# Minibinder against a cupin domain protein: what each mutation does at the interface

The surface in question is one side of a small bacterial protein. It has a greasy patch of strand residues, flanked by loops that carry charged and hydroxyl side chains. The target is a cupin domain-containing protein from a Chloroflexota bacterium; cupins are known for their compact beta-barrel fold. Everything below is computed, not measured: both the structures and the effect of each mutation come from a prediction model's view of the interface.

Target sequence: MANAIRLSEFKEFDARRPVSKLLYDSDKCRLVLFCLEPGQEISPHTSTSEVVFYGVDGECTVLVGDDTVSLQQQTIVTCPPNLPHGIKTVTRAVVMAVIAPRP

Starting binder, a 77-residue minibinder: KISESDRKLINKVMYEEPGPGPIIIPAEEIKSFDDLLKAFEESAKESKNYEEVKEILKRMAENGDSLLYIYEQLFGV

Modelled complex:
């Protein structure tokens, strides 16, 4: 039986800080949903896994290494392992991250 | 390698319990196991499972898991 995950059921915002929700976690990969109000950010950090960002709603900028890239709806930004990555809002934004392999 | 039951408890504390999820602390700011515990406390000290997960993290360190590996169980995104 297929397992459908509806992102609308996980969207949640907090005025004081970003909200992150675990959408899926298996021995192969991890999916996380970030919900950010304007002015909030996910500070630059690294992962030993590849990280793929998908823009669900709104617009943000994504740091990948030394580059900044716009992430709009239906946009994908990839980050190789061990490069810094982070998110800064342009508008209220919803971003899905795929982390593979699961750390 | 962390057991699946321990991973599930960590996920429960960090994400599934009410609240906004983990505060993502850059790996570069975590220089020691004490730094990791402080970051975990900021995210999870109000959880009824806080002490159990804290003991899991301590066991991982005692068993020789790297600081980065332990960090990624909490904050890997």
């Amino acid at each position: 039986m297929a397992n459908a995950i509806r992102l609308s059921e996980f969207k949640e915002f907090d005025a004081r800080r970003p909200v992150s929700k675990l959408l899926y976690d298996s021995d192969k990969c991890r999916l996380v949903l970030f919900c950010l109000e304007p002015g909030q950010e996910i500070s630059p950090h690294t992962s030993t896994s590849e990280v793929v960002f998908y823009g669900v709603d709104g617009e943000c900028t994504v740091l990948v290494g030394d580059d900044t890239v716009s992430l709009q709806q239906q946009t994908i930004v990839t980050c190789p392992p061990n490069l810094p990555h982070g998110i800064k809002t342009v508008t209220r934004a919803v971003v899905m991250a795929v982390i593979a392999p699961r750390p | 390698k962390i057991s699946e039951s321990d991973r599930k408890l960590i996920n429960k504390v960090m994400y599934e319990e009410p609240g906004p999820g983990p505060i993502i602390i850059p790996a570069e700011e975590i220089k020691s196991f004490d730094d990791l515990l402080k970051a975990f406390e900021e995210s999870a000290k109000e959880s009824k499972n806080y002490e159990e997960v804290k003991e899991i993290l301590k066991r991982m360190a005692e068993n020789g898991d790297s600081l980065l590996y332990i960090y990624e169980q909490l904050f890997g995104v």

In the starting model, the binder's first helix lies along the target's Ser20, Lys21 and Leu22, with Glu4 and Arg7 near the target's Arg102. A binder loop, residues 19 to 26, runs past the target's Arg17 to Ser20 and on to Ile42 and His45. The binder's last residue, Val77, sits among the target's Val32, Phe34 and Ile99. Each step below is compared with the parent sequence, meaning the best design so far.

## 1. E4W and I24K

Glu4, on the first helix, forms a salt bridge with the target's Arg102. Ile24, in the loop, rests against the target's Ile42 and His45.

For the E4W and I24K variant, we'd expect binding to be weaker than the parent sequence's, so the parent stays. Trp4 now leans on the target's Ser26, while Lys24 hydrogen-bonds to Ser20 and touches Pro18 and Phe34. A likely reason is the lost charge pairing at Arg102, though the two mutations can't be separated.

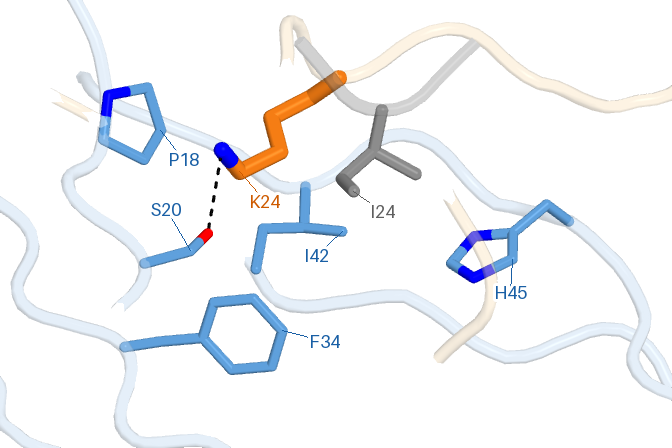
Close-up of I24K, with the old side chain in gray, the new one in orange and the target's Pro18, Ser20, Phe34, Ile42 and His45 in blue. Only one of the repeated predictions is pictured each time, with dashes for its possible hydrogen bonds; only those that persist from model to model count as bonds in the text.

## 2. G76N

Gly76 sits in the tail, where its backbone hydrogen-bonds to the target's Arg30.

Variant G76N: predicted target affinity versus the parent sequence, similar. The parent is kept. Asn76 holds on to the backbone bond and adds hydrogen bonds to the target's Ser47 and Ser49, plus contact with Pro103. Elsewhere, Glu4 loses its salt bridge with Arg102 and Arg7 its bond to the backbone of Pro103. These gains and losses may roughly cancel.

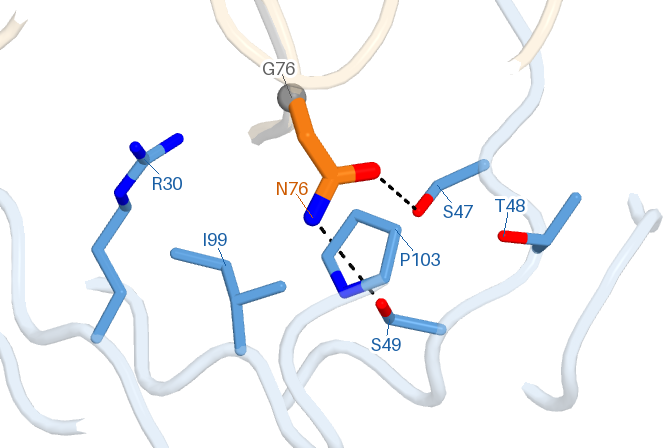
Close-up of G76N with the target's Arg30, Ser47, Thr48, Ser49, Ile99 and Pro103.

## 3. P20N

Pro20, in the loop after the first helix, touches the target's Arg17 and Val19 and shares a backbone-to-backbone hydrogen bond with Ser20.

Entry for the P20N variant of this binder: predicted to be an improved binder. It becomes the new parent sequence. Asn20 keeps the Ser20 bond and the contact with Arg17, adds a backbone hydrogen bond to Arg17, and reaches the target's Asp14 with a hydrogen bond. The likely reason is polarity: an amide side chain can hydrogen-bond to an acidic neighbor, and proline's ring cannot. This mutation was made alone, so the credit is its own.

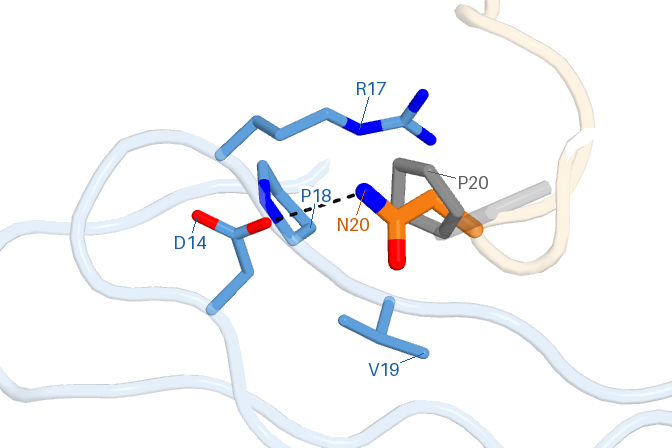
Close-up of P20N with the target's Asp14, Arg17, Pro18 and Val19.

## 4. E28V and E72Q

Glu28, in a loop, has no steady contact with the target. Glu72, on the last helix, hydrogen-bonds to both the side chain and the backbone of the target's Thr48, and also lies against Thr48 and Pro103.

If E28V and E72Q are applied to the binder, binding is predicted to go down. The parent sequence is unchanged. Val28 still touches nothing. Gln72 keeps the bond to Thr48's side chain and the contact with Pro103, but loses the bond to Thr48's backbone. That missing bond is the likelier cause, though the pair was only tried together.

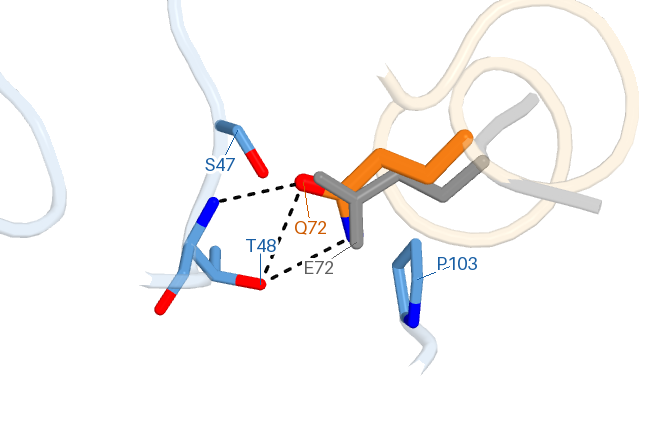
Close-up of E72Q with the target's Ser47, Thr48 and Pro103.

## 5. Y15L and I23V

Tyr15, on the first helix, lies across the target's Ser20, Lys21, Leu22 and Val32. Ile23, in the loop, only grazes Arg17.

In this binder, Y15L with I23V is predicted to reduce binding, and by a large margin. The parent stays. The whole binder shifts on the target. Leu15 still meets Leu22 and Val32, and its backbone bonds to Ser20 and Lys21, but the binder's Asn20 loses its bonds to Asp14 and Ser20. Val23 sits a little closer to Arg17. Leucine is smaller than tyrosine and has no ring, which probably leaves this strand less well covered.

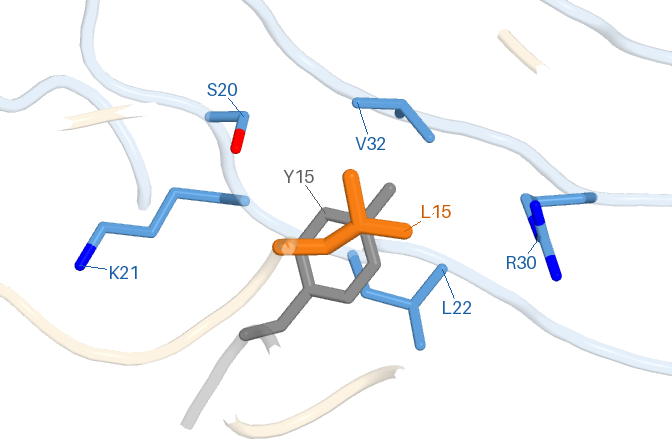
Close-up of Y15L with the target's Ser20, Lys21, Leu22, Arg30 and Val32.

## 6. E4D and Y15L

Glu4 again starts from its salt bridge with the target's Arg102, and Tyr15 from its broad contact with Ser20, Lys21, Leu22 and Val32.

For the E4D and Y15L variant, we'd expect binding to be much weaker than the parent sequence's, which carries on as before. Asp4 loses Arg102 and ends up near the target's Asp27, another negative charge. Leu15 now touches only Leu22, and Asn20 loses its bonds to Asp14 and Arg17. Asp4's shorter side chain and Leu15's missing ring could both contribute, and this step can't weigh them.

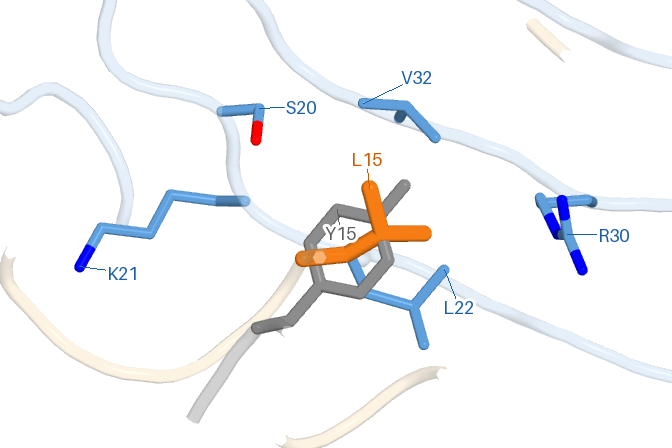
Close-up of Y15L, from the variant that also carries E4D, with the target's Ser20, Lys21, Leu22, Arg30 and Val32.

## 7. Y15Q and I24F

Here Tyr15 changes along with Ile24, which touches the target's Ile42 and His45.

Variant Y15Q and I24F: predicted target affinity versus the parent sequence, far lower. The parent is retained. Phe24 gains a lot, touching Pro18, Val19, Ser20, Phe34 and Ile42 and pairing its backbone with Pro18's. Gln15 keeps only Leu22, and Asn20 again loses Asp14 and Arg17. The extra contact at 24 evidently doesn't make up the difference, perhaps because glutamine is a poor stand-in for an aromatic ring.

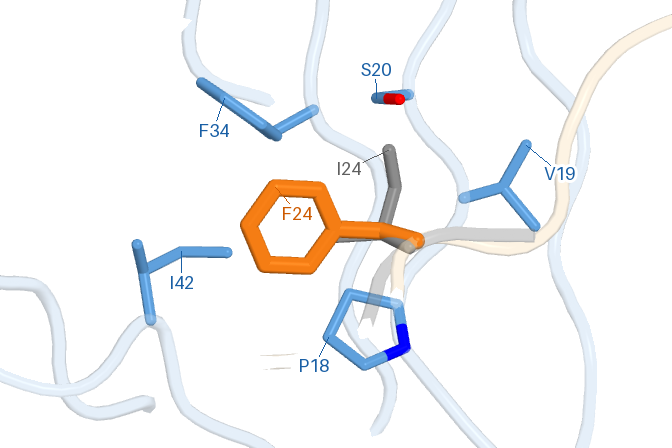
Close-up of I24F, the old binder laid onto the new pose, with the target's Pro18, Val19, Ser20, Phe34 and Ile42.

## 8. E4L and P26V

Glu4 holds the salt bridge with the target's Arg102. Pro26, in the loop, makes only light contact with Pro44 and His45.

Entry for the E4L and P26V variant of this binder: predicted to be a badly impaired binder. The parent sequence remains. Leu4 reaches nothing on the target. Val26 actually gains contact with Ser43 and His45, while Val77 loses Val32 and Ile99. An uncharged side chain can't pair with Arg102, a plausible part of the loss, but the pair leaves the shares unknown.

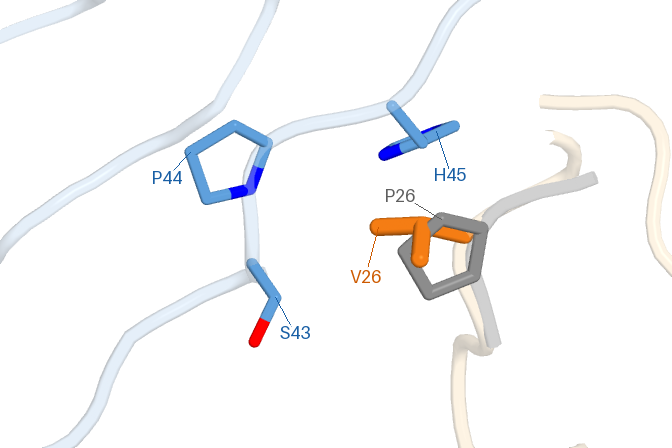
Close-up of P26V with the target's Ser43, Pro44 and His45.

## 9. I23E

Ile23 just grazes the target's Arg17.

If I23E is applied to the binder, binding is predicted to stay flat, and the parent is not replaced. Glu23 lies against Arg17, but Asn20 gives up its own contact with that same residue. One contact seems to be traded for another.

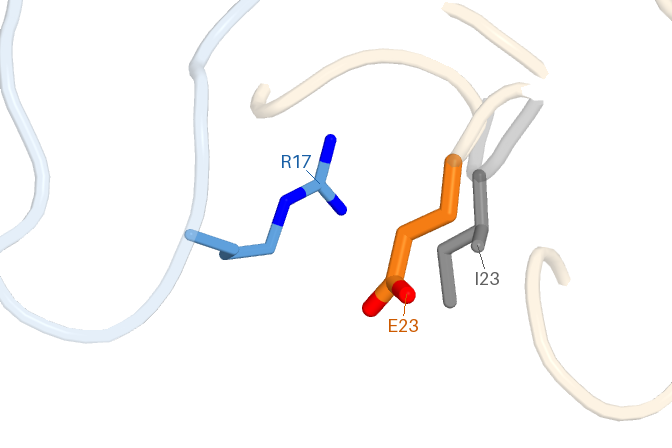
Close-up of I23E with the target's Arg17.

## 10. A27D and K38E

Neither Ala27, in the loop, nor Lys38, on the second helix, has a steady contact with the target.

In this binder, A27D with K38E is predicted to boost binding, and the double mutant becomes the new parent sequence. Asp27 hydrogen-bonds to both the side chain and the backbone of the target's Thr46. Glu38 still touches nothing. The contacts point to Asp27, whose acidic group can hydrogen-bond where alanine's methyl cannot, but K38E was never tested apart from it.

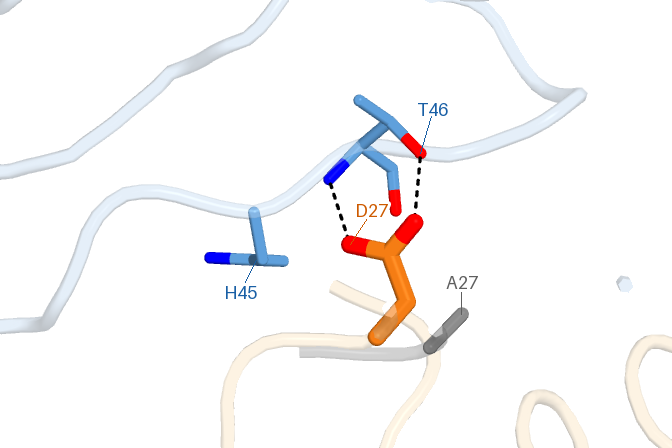
Close-up of A27D with the target's His45 and Thr46.

## 11. K1S and F75Y

Lys1, at the start of the chain, and Phe75, on the last helix, are both out of steady reach of the target.

For the K1S and F75Y variant, we'd expect binding to be on par with the parent sequence's, so the parent stands. Ser1 and Tyr75 make no target contacts either. A few small contacts appear elsewhere, such as Val77 against His45, without visible benefit. Positions this far from the target probably have little direct say.

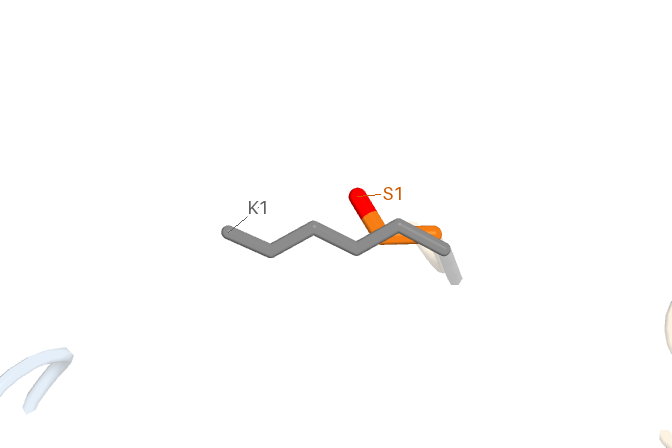
Close-up of K1S, where no target residue is close enough to be drawn.

## 12. N11Y and V77F

Asn11, on the first helix, touches the target's Leu22 and hydrogen-bonds to Asp25. Val77 fills a pocket lined by Val32, Phe34 and Ile99, while its backbone bonds to His45 and His85.

Variant N11Y and V77F: predicted target affinity versus the parent sequence, far lower. The parent is kept. Yet Tyr11 keeps its old contacts and adds Arg30, and Phe77 keeps its backbone bonds and touches Phe34, Ile42, His45, Val51, Phe53 and Ala97. The contacts don't explain this result. Both new side chains are much bulkier, and a poor fit is possible.

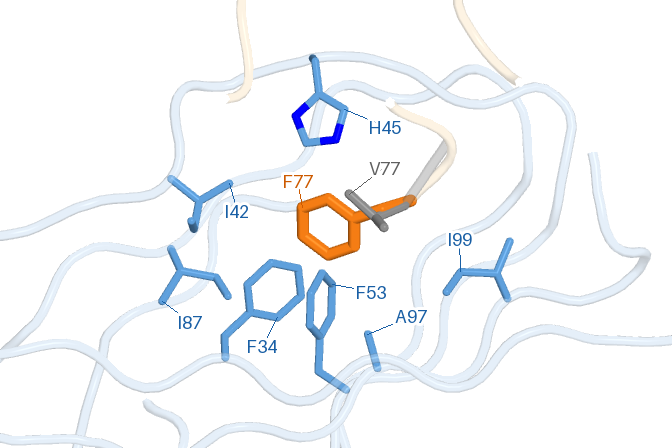
Close-up of V77F with the target's Phe34, Ile42, His45, Phe53, Ile87, Ala97 and Ile99.

## 13. N11R and Y15E

Asn11 starts with its Leu22 contact and Asp25 bond, Tyr15 with its spread over Ser20, Lys21, Leu22 and Val32.

Entry for the N11R and Y15E variant of this binder: predicted to be a severely impaired binder. The parent sequence holds. The binder shifts on the target. Arg11 loses Asp25 and sits near the target's Arg30, a like charge. Glu15 touches Ser20 and bonds to Leu22's backbone, but no longer covers Leu22 or Val32. Charge in place of an aromatic ring is a likely problem here, with Arg11 possibly adding to it.

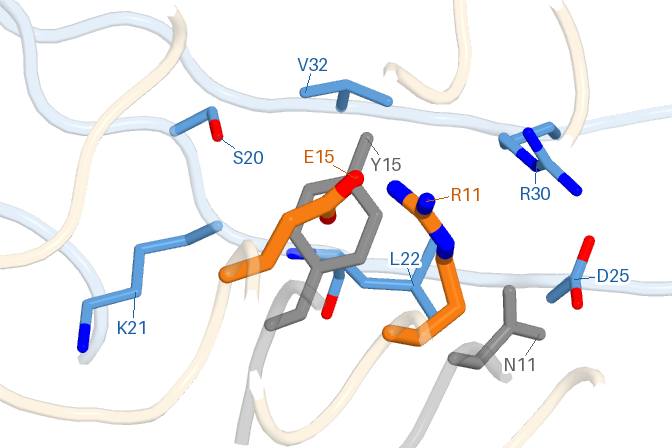
Close-up of Y15E and N11R with the target's Ser20, Lys21, Leu22, Asp25, Arg30 and Val32.

## 14. I23E

This is the mutation from step 9, now on the newer parent. Ile23 still only skims the target's Arg17.

If I23E is applied to this binder, binding is again predicted to stay flat, and the parent does not change. This time Glu23 forms a salt bridge with Arg17, as opposite charges can. Asn20 swaps its contact with Arg17 for one with Val19. The new salt bridge may be offset by that rearrangement.

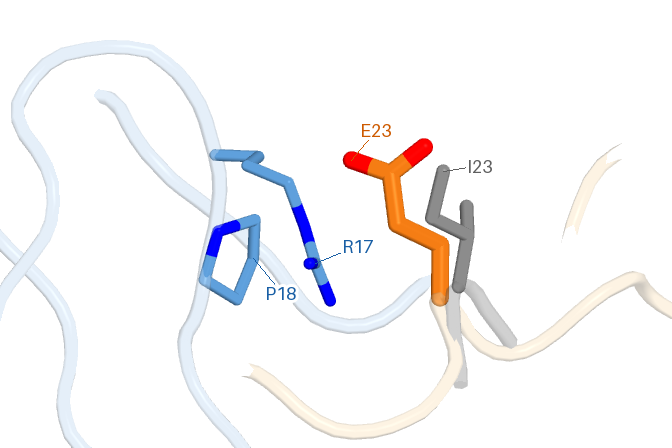
Close-up of I23E with the target's Arg17 and Pro18.

## 15. G19D and D27I

Gly19, in the loop, hydrogen-bonds through its backbone to the target's Lys21. Asp27 bonds to Thr46, side chain and backbone.

In this binder, G19D with D27I is predicted to reduce binding, and the parent stays in place. Asp19 loses the bond to Lys21 and makes only slight contact around it. Ile27 merely brushes Thr46, since its hydrocarbon side chain can't hydrogen-bond. Either loss could matter, and they weren't tried separately.

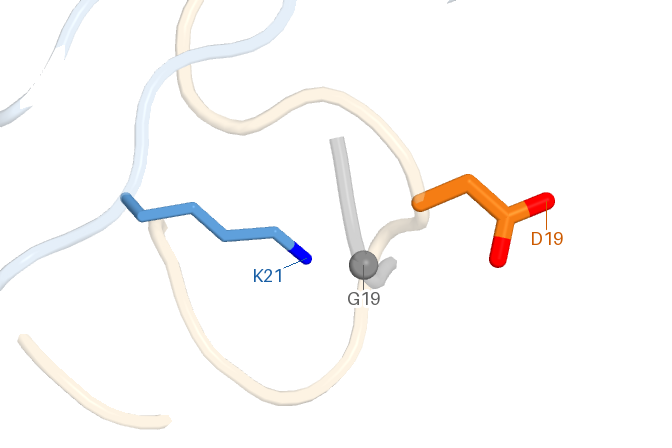
Close-up of G19D with the target's Lys21.

## 16. R7Y and I24V

Arg7, on the first helix, lies against the target's Arg102 and hydrogen-bonds to the backbone of Pro103, despite the like charges of Arg30 and Arg102 nearby. Ile24 touches Ile42 and His45.

For the R7Y and I24V variant, we'd expect binding to be much weaker than the parent sequence's, which is therefore not replaced. Tyr7 bonds to Asp25 instead and keeps touching Arg102, but gives up Pro103. Val24 makes the same contacts as Ile24. The lost Pro103 bond is the visible suspect, though the smaller Val24 can't be ruled out.

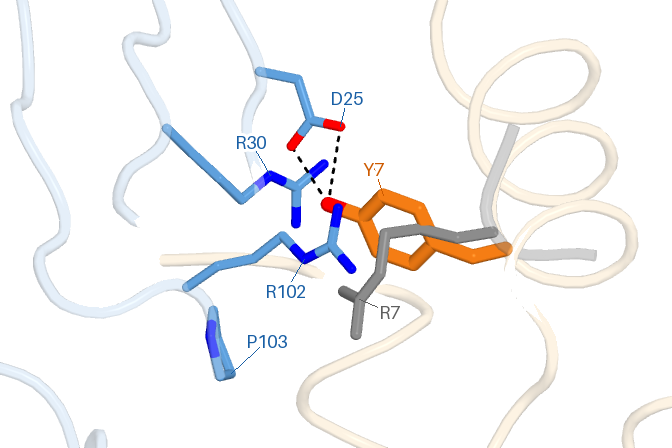
Close-up of R7Y with the target's Asp25, Arg30, Arg102 and Pro103.

## The overall best

The best design is the parent from step 10, carrying P20N, A27D and K38E. It is predicted to bind far better than the starting binder, in a confidently modelled pose.

Final binder: KISESDRKLINKVMYEEPGNGPIIIPDEEIKSFDDLLEAFEESAKESKNYEEVKEILKRMAENGDSLLYIYEQLFGV

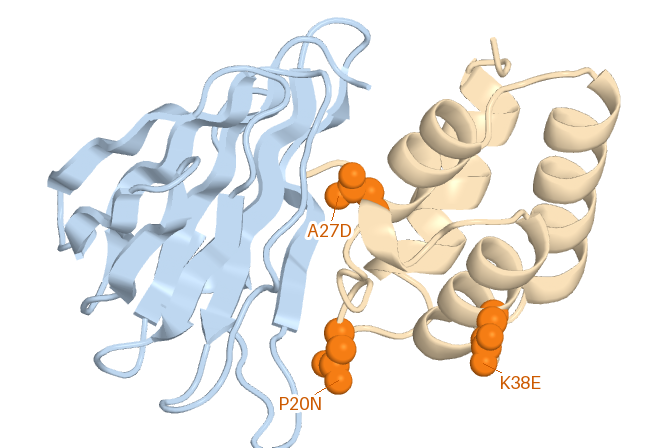
The whole final complex, target in pale blue and binder in pale orange, with the side chains that differ from the start as orange spheres.

## What this target wants from a binder

The predictions favor a large aromatic at position 15, over the target's Ser20 to Leu22 and Val32. Leucine, glutamine and glutamate there all came with large predicted losses, though always alongside a second mutation.

In the loops, they favor small polar or acidic side chains that can hydrogen-bond: Asn20 near Asp14, which is the one gain isolated to a single mutation, and probably Asp27 at Thr46. Glu72 at Thr48 also looks worth keeping.

Near Arg102, they lean toward Glu4 and Arg7. Every replacement tried was predicted to be worse, but always in a pair, and step 2 lost Glu4's salt bridge without a predicted cost. At positions 24 and 77, isoleucine and valine are the safer choices; bulkier side chains made more contacts there without any predicted gain. Asn11 is also best left alone, with the same caveat about pairs.

Position 23 tolerates glutamate, and position 76 tolerates asparagine, as far as the predictions go. The main things to avoid are giving up the aromatic at 15, placing new like charges together, and assuming that a variant with more contacts will also have a higher predicted affinity.